The target is a protein of the deazaflavin-dependent nitroreductase family. Its site is made of helices and loops, with hydrophobic side chains lying beside charged ones.

Target sequence: MTSSTRPYVRRPWIARAVGDRLAPRFRPALVRRLSVPGRVTGRWRTTPVAVLDHGGASYLVAAFGVTDWALDLRASGRGRLTRADGRASFEIIATEVPVTERGPVLAAYRTSFGSAPGVAGAFRALPDPADHPTFRITP

The binder is a nanobody, numbered sequentially along its chain, and starts as: DVQLVESGGGVVQPGGSLRLSCVASGYTSSIFFMGWYRQAPGKEREKVAHIYREGGTSYADSAKGRFTISRDESKNTVYLQMNSLRPEDTAAYYCRAFDVLLDAQYWGQGTLVTVSS

In silico complex, binder last:
């Protein structure tokens, strides 16, 4: 068997997370734009996220793994949520949920958003709760 | 549509080090994460480490502090640096990639690591 005939791809890692492009098309009333200061540069960056309401609290979940926005939010502990239409925004404080306590929140997330593109596949590929940074958010 | 080729396995003494490499080829532009898994004889395959497209990493408890996952994007290569190796680390090590858009998993052929007691 000789080597593969496929061409070598020069740009194997696209910078943008898939979730940034998929979430706004599903459940628009629950999708917000999250703005967070970058953990290296301090410059604010924006990504779409779904807001999960569960058990009287609100959460953000990194369904697609340990993404930049999750790392930035972990580092800053704060961000801003804006409606997808841009008409209202508010500040949040984010407290990361310990891995051992994520189970019920992740289950609720899968129930609420599992039909969104890519979400079910992401949880099948990433069954370890450590791969899903989870944040309780308050105004 | 993605091929993964591992290398760097071998036989080492306890306390030794190895560096595993995984070269990815094909359509890798929508690969969301890559990682290392291992399977010892008679055991289930288990996560060792993940690296995400955006640079995040995640480790199994057994790997924390001893193993480091990293990448060289110019070479389409993911590494696992394994230090302070123990006999319990003896396993076949597999590279994994996941394409979230295609819901597709890719696995390498595996490379054997033996830590002699």
């Amino acid at each position: 068997m000789t080597s593969s005939t496929r061409p070598y791809v020069r740009r194997p890692w696209i910078a943008r997370a898939v979730g940034d492009r998929l979430a706004p098309r599903f459940r628009p009333a629950l999708v917000r734009r999250l703005s967070v200061p970058g953990r290296v540069t301090g410059r604010w960056r924006t990504t779409p996220v779904a807001v999960l309401d569960h058990g009287g609290a609100s959460y953000l979940v990194a369904a697609f793994g340990v993404t930049d926005w999750a790392l930035d939010l972990r580092a800053s502990g704060r961000g801003r949520l804006t409606r997808a239409d841009g008409r209202a925004s508010f500040e949040i404080i984010a407290t990361e949920v310990p891995v051992t306590e994520r189970g019920p929140v992740l289950a609720a997330y899968r129930t609420s958003f599992g039909s969104a593109p890519g979400v079910a596949g992401a949880f099948r590929a990433l069954p370890d709760p450590a791969d899903h940074p989870t944040f309780r958010i308050t105004p | 549509d993605v091929q993964l080729v591992e290398s760097g396995g071998g036989v080492v003494q306890p306390g030794g080090s190895l560096r595993l490499s995984c070269v990815a080829s094909g359509y890798t532009s929508s690969i969301f994460f890559m990682g290392w898994y291992r399977q010892a004889p008679g055991k289930e395959r288990e996560k060792v480490a993940h690296i995400y497209r955006e640079g995040g990493t995640s480790y199994a408890d057994s790997a924390k502090g001893r193993f480091t996952i990293s990448r060289d994007e110019s070479k389409n290569t993911v590494y696992l640096q394994m230090n302070s190796l123990r006999p319990e680390d003896t396993a076949a090590y597999y590279c994994r990639a996941f394409d979230v858009l295609l819901d597709a998993q890719y696995w390498g052929q595996g490379t054997l690591v033996t830590v002699s007691s």

All structures and outcomes here are computed predictions, untested by experiment.

At the start, binder Phe32 and Val100 rest against target Phe64, while binder Phe33 and Phe98 cover the helix around target Ala125. Binder Lys47, His50, Tyr52 and Ser58 converge on target Asp131, and binder Asp103 pairs with target Arg124. Each design is compared with the baseline, the best design so far.

## Arg53→Trp

In the model, Arg53→Trp in CDR2 appears to compromise binding severely. Arginine has no stable target contact, yet with tryptophan the binder cannot be placed reliably. Lost contacts do not explain this, though the rigid indole may be hard to accommodate. Arg53 stays.

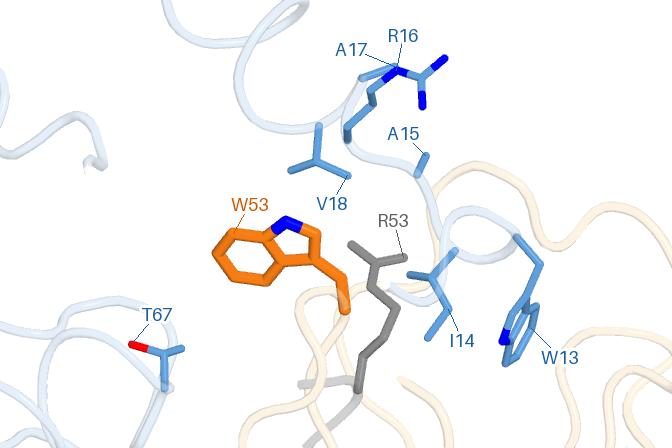
Arg53→Trp near target Trp13 and Ile14, with the old side chain gray, the new one orange and target residues blue. These views use one predicted model apiece and draw its polar contacts as dashes; only those that persist from model to model count as bonds in the text.

## Gly26→Trp

The Gly26→Trp design is predicted to be a worse binder than the baseline. Neither residue at this CDR1 position holds onto the target, but the pose shifts. Glycine may allow a loop shape that tryptophan disfavors, and it is retained.

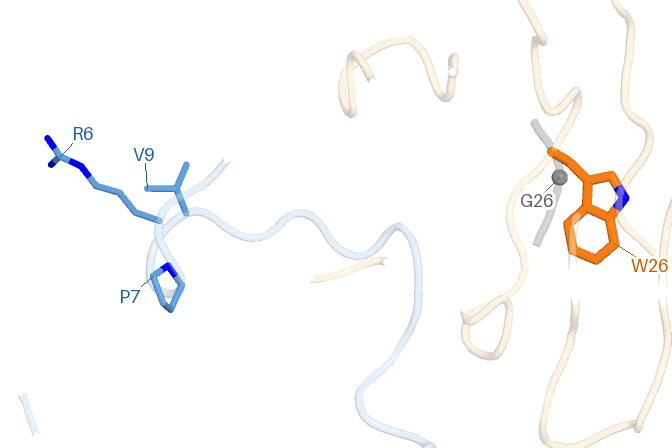
Gly26→Trp near target Arg6, Pro7 and Val9.

## Tyr52→Phe

With Tyr52→Phe in CDR2, the modelled interaction is strengthened. Removing the hydroxyl costs a hydrogen bond to target Asp131, but the binder shifts and the ring packs against that residue, as well as Gly65, Val66 and Leu126 as before. This largely nonpolar patch may prefer a plain aromatic ring. Phe52 enters the baseline.

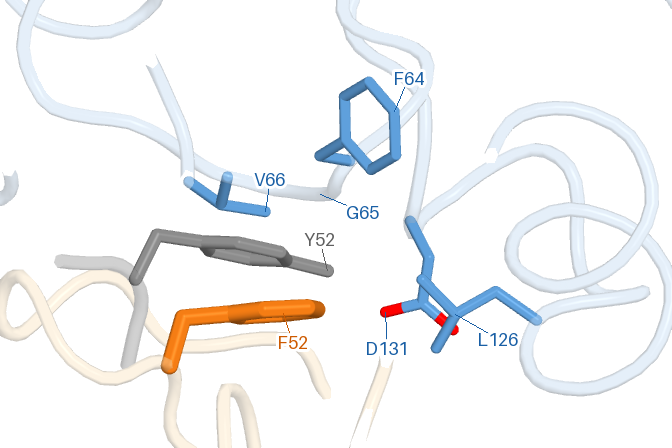
Tyr52→Phe among target Gly65, Val66, Leu126 and Asp131.

## Phe33→Arg

With Phe33→Arg in CDR1, the binder is expected to bind far less avidly. Phenylalanine lies against target Ala125 and Leu126, whereas the arginine design finds no dependable pose. A charged group probably suits this hydrophobic surface poorly. Phe33 is kept.

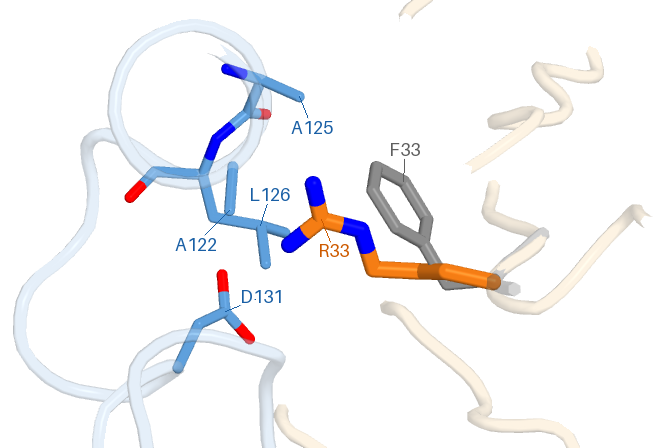
Phe33→Arg, laid onto the earlier pose, by target Ala125 and Leu126.

## Ser58→Thr and Phe98→Tyr

Under Ser58→Thr in CDR2 and Phe98→Tyr in CDR3, the computed interface becomes stronger. Threonine keeps serine's hydrogen bond to target Asp131 and, larger by a methyl group, also packs against it. Tyrosine keeps the ring on target Ala125 and adds a hydrogen bond to the Gly121 backbone. Either change could account for the gain, and both are carried forward.

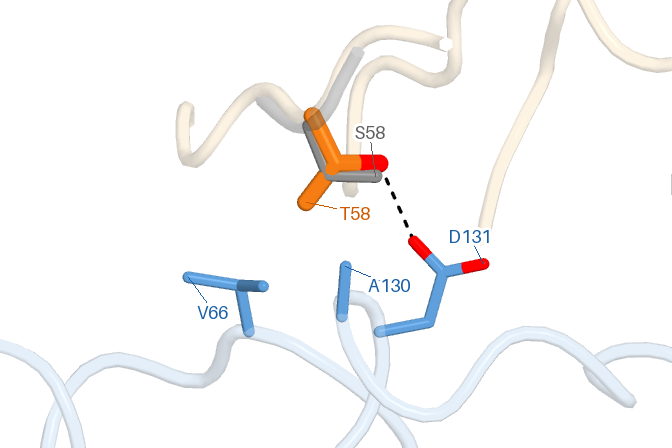
Ser58→Thr beside target Val66, Ala130 and Asp131.

## Ser29→Ile

By prediction, Ser29→Ile in CDR1 appears neutral. Serine only grazes target Pro7, while isoleucine settles against it in a shifted pose. The added nonpolar contact brings no evident benefit, so the baseline stands.

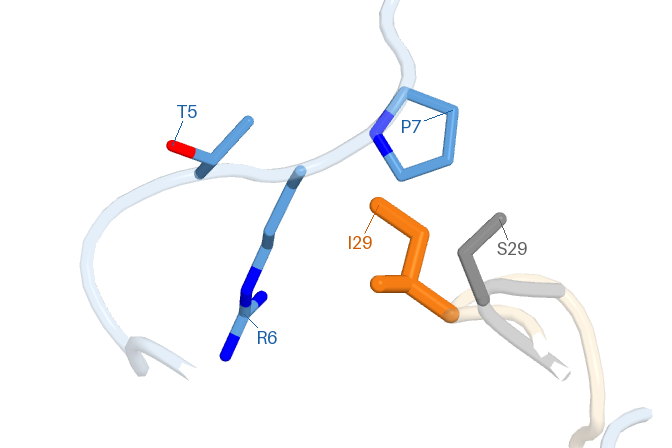
Ser29→Ile near target Arg6 and Pro7, with the old binder laid onto the new pose.

## Gly26→Ser and Thr28→Ser

The design with Gly26→Ser and Thr28→Ser is modelled as a worse binder and is dropped. The pose moves, although neither CDR1 position makes a lasting target contact before or after. Losing glycine's flexibility would fit the Gly26→Trp result too, but the change at position 28 may contribute.

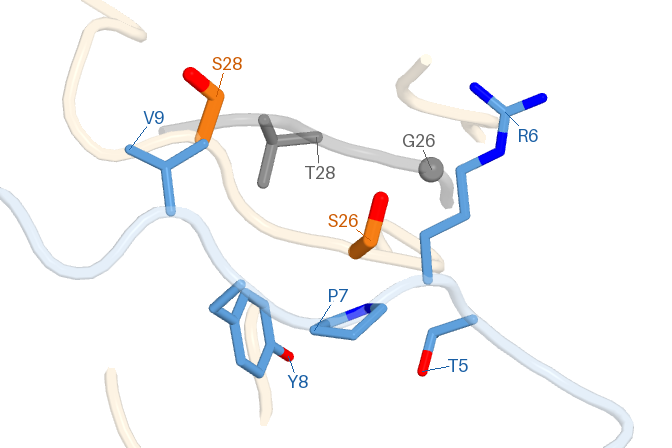
Gly26→Ser and Thr28→Ser near target residues Thr5 to Val9.

## Met34→His

In the Met34→His design, the predicted interaction is preserved. Neither side chain engages the target from this CDR1 position, which may be why the added polarity matters little. The baseline keeps methionine.

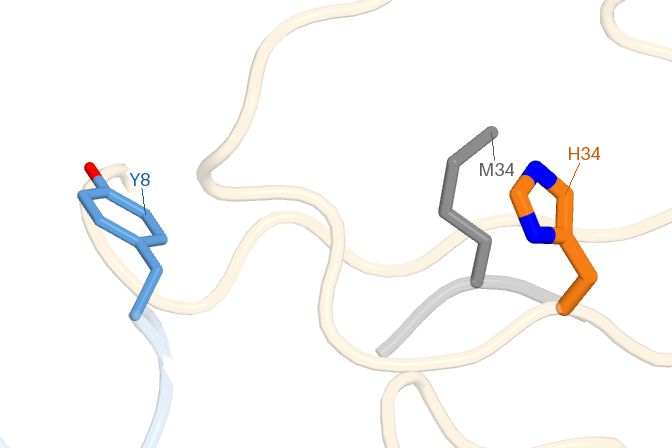
Met34→His with target Tyr8.

## Phe52→Leu

With Phe52→Leu, the model suggests much less avid binding. The ring's packing against target Gly65, Val66, Leu126 and Asp131 gives way to an uncertain placement of the whole binder. Leucine is also hydrophobic, so the broad, flat shape of the ring seems to matter. Phe52 remains.

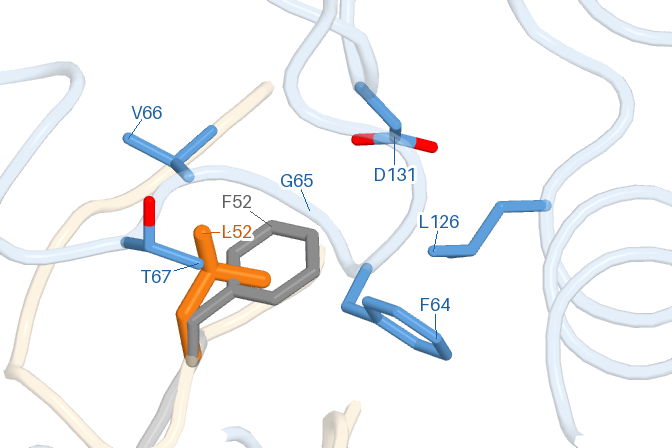
Phe52→Leu, laid onto the earlier pose, among target Val66, Leu126 and Asp131.

## Ser30→Met

Under Ser30→Met in CDR1, the modelled interface becomes neither stronger nor weaker. Serine has no persistent partner, while the longer methionine reaches target Ile14. The cost of ordering a flexible side chain may offset that contact. The change is not kept.

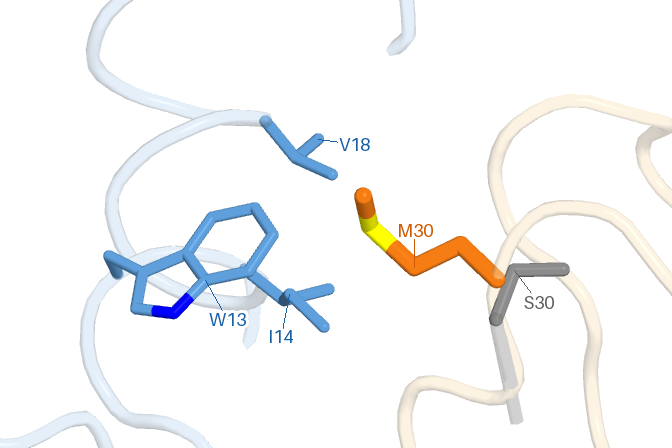
Ser30→Met near target Trp13, Ile14 and Val18.

## Phe33→Ala

In the calculation, Phe33→Ala appears to compromise binding greatly. It removes the ring that covers target Ala125 and Leu126, and no convincing pose remains. Since small, nonpolar alanine fails as arginine does, loss of the ring is a likely common cause. Phe33 stays.

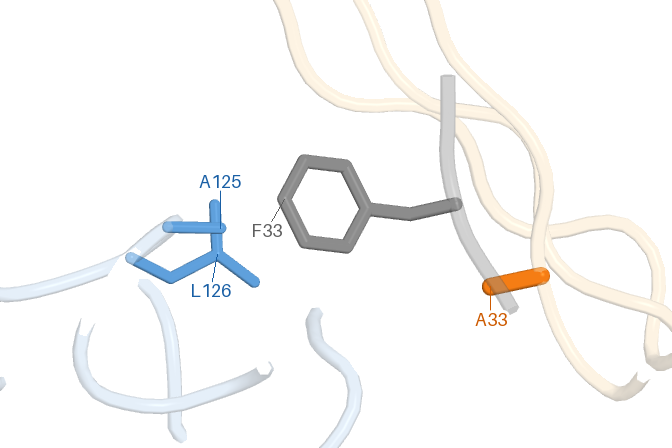
Phe33→Ala beside target Ala125 and Leu126.

## Arg53→Leu

The Arg53→Leu design is predicted to bind about as well as the baseline, which is unchanged. Arginine now brushes target Tyr8, whereas leucine rests on target Ile14 as the pose shifts. The positive charge thus seems dispensable, pointing to size or shape as the trouble with tryptophan.

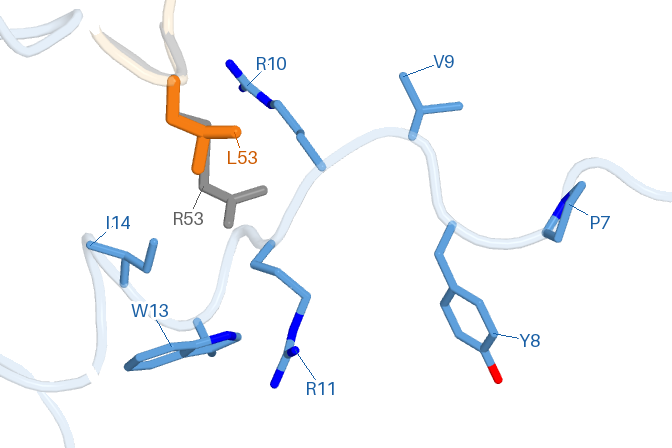
Arg53→Leu near target Tyr8, Trp13 and Ile14.

## Phe52→Ile and Asp103→Glu

In the design with Phe52→Ile and Asp103→Glu, the computed interaction is greatly weakened. The baseline has its ring against target Val66 and Leu126 and a CDR3 salt bridge from Asp103 to target Arg124, but this design has no trustworthy pose. Ring loss is a plausible cause, given Phe52→Leu, though the longer glutamate is not tested alone. Both changes are discarded.

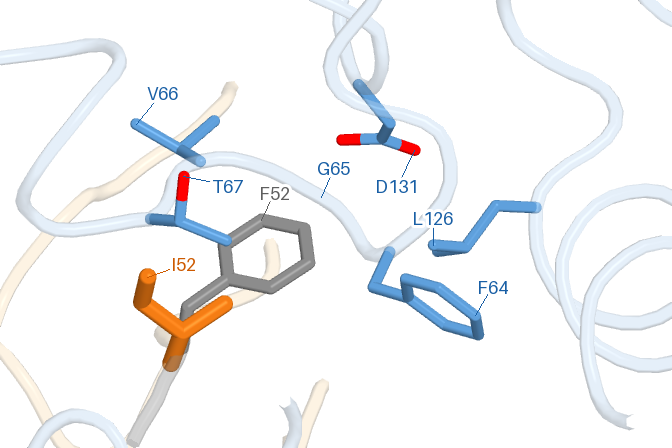
Phe52→Ile, laid onto the earlier pose, among target Val66, Leu126 and Asp131.

## Phe32→Leu

With Phe32→Leu in CDR1, the binder is expected to bind more avidly. Both side chains pack against target Phe64, so the contacts alone do not explain the gain. The pose shifts, and the smaller leucine may allow a better fit while keeping the contact hydrophobic. Leu32 joins the baseline.

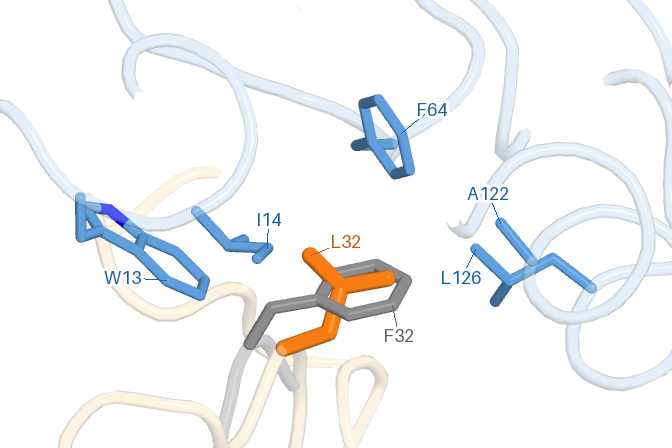
Phe32→Leu near target Ile14, Phe64 and Leu126.

## Phe52→Ser and Val100→Leu

Under Phe52→Ser and Val100→Leu, the predicted interface becomes far weaker. In the baseline, Phe52 covers the patch around target Val66 and Val100 in CDR3 meets target Phe64. After the changes, the binder has no well-defined position. Small, polar serine probably cannot replace the ring, although leucine's share is unknown. Neither change is kept.

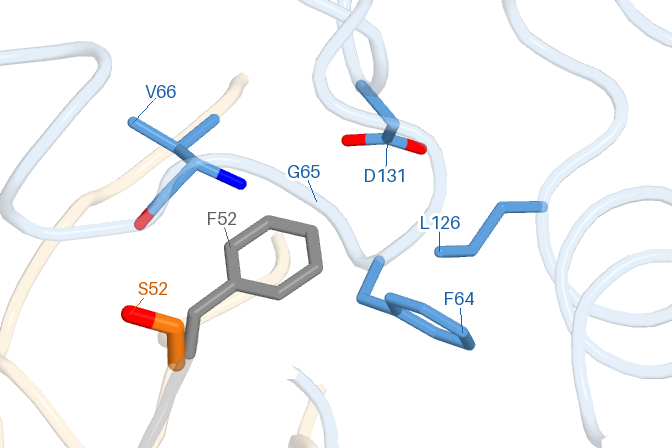
Phe52→Ser, laid onto the earlier pose, among target Phe64, Val66 and Leu126.

## Gln105→Asp

In the model, Gln105→Asp in CDR3 appears neutral. The pose shifts, but neither residue makes a sustained target contact, so the new negative charge presumably has little to attract or repel. Gln105 is retained.

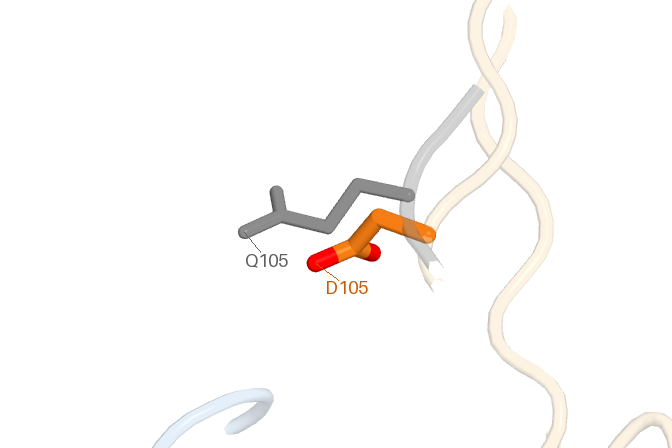
Gln105→Asp, with no target residue close enough to be drawn.

## Gly56→Tyr

The Gly56→Tyr design is computed to be a worse binder than the baseline. Glycine in CDR2 only skims target Val66 and Leu71. Tyrosine packs against both, along with Arg39, Thr67 and Asp68, and hydrogen bonds to Arg39 and Asp68. The pose moves, and binder Arg96 gains packing on target Ala125.

These added contacts do not explain the loss. Fitting the ring in may strain the loop or displace the binder unfavorably. Gly56 stays.

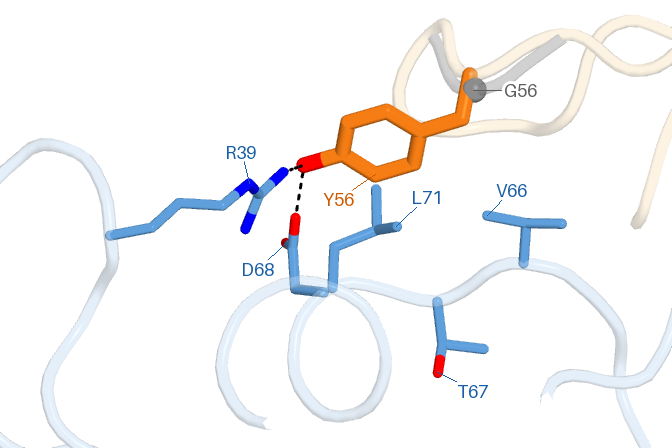
Gly56→Tyr near target Arg39, Asp68 and Leu71, with the old binder laid onto the new pose.

## Phe52→Lys

In the Phe52→Lys design, the modelled interaction is sharply weakened. The ring's contacts with target Gly65, Val66, Leu126 and Asp131 give way to an unresolved pose. Lysine could in principle pair with Asp131, but a flexible, charged chain apparently cannot stand in for aromatic packing. The change is rejected.

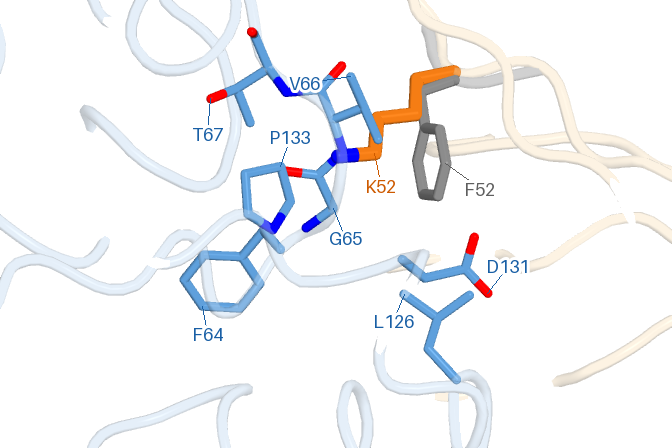
Phe52→Lys, laid onto the earlier pose, among target Val66, Leu126 and Asp131.

## What this target wants from a binder

The best design carries Phe32→Leu, Tyr52→Phe, Ser58→Thr and Phe98→Tyr. It is predicted to bind far better than the start, with a confidently modelled interface.

Final sequence: DVQLVESGGGVVQPGGSLRLSCVASGYTSSILFMGWYRQAPGKEREKVAHIFREGGTTYADSAKGRFTISRDESKNTVYLQMNSLRPEDTAAYYCRAYDVLLDAQYWGQGTLVTVSS

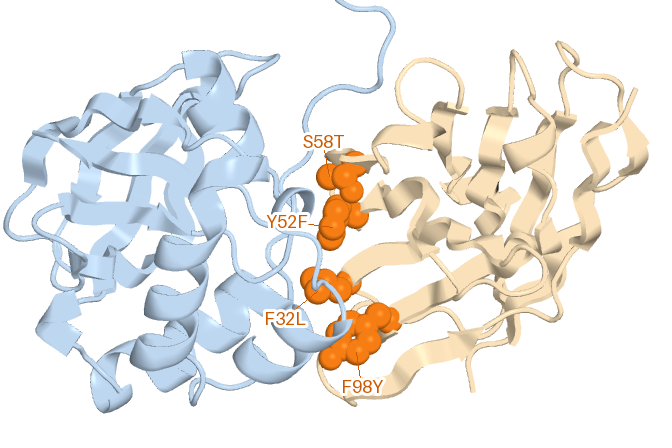
The final complex, with the target pale blue, the binder pale orange and side chains that differ from the start as orange spheres.

The predictions favor aromatic anchors at binder positions 33 and 52: Phe33 on target Ala125 and Leu126, and Phe52, in preference to tyrosine, on target Gly65, Val66, Leu126 and Asp131. Against target Phe64, they favor leucine over phenylalanine at binder position 32, alongside Val100, while binder Leu101 meets target Ile14.

Polar contacts surround this core. Binder Lys47 forms salt bridges with target Asp128 and Asp131, and binder Asp103 with target Arg124. Binder His50 and Thr58 hydrogen bond to target Asp131, while binder Glu54, Arg96 and Tyr98 bond to the target backbone at Asp68, Ala125 and Gly121, respectively. Thr58 and Tyr98 are favored as a pair, and the case for the others rests on modelled contacts alone.

The predictions argue against removing either anchor ring, placing tryptophan at binder position 53, or putting bulky residues in place of Gly26 or Gly56. Extra hydrophobic contact from binder positions 29, 30 or 53 brings no predicted gain.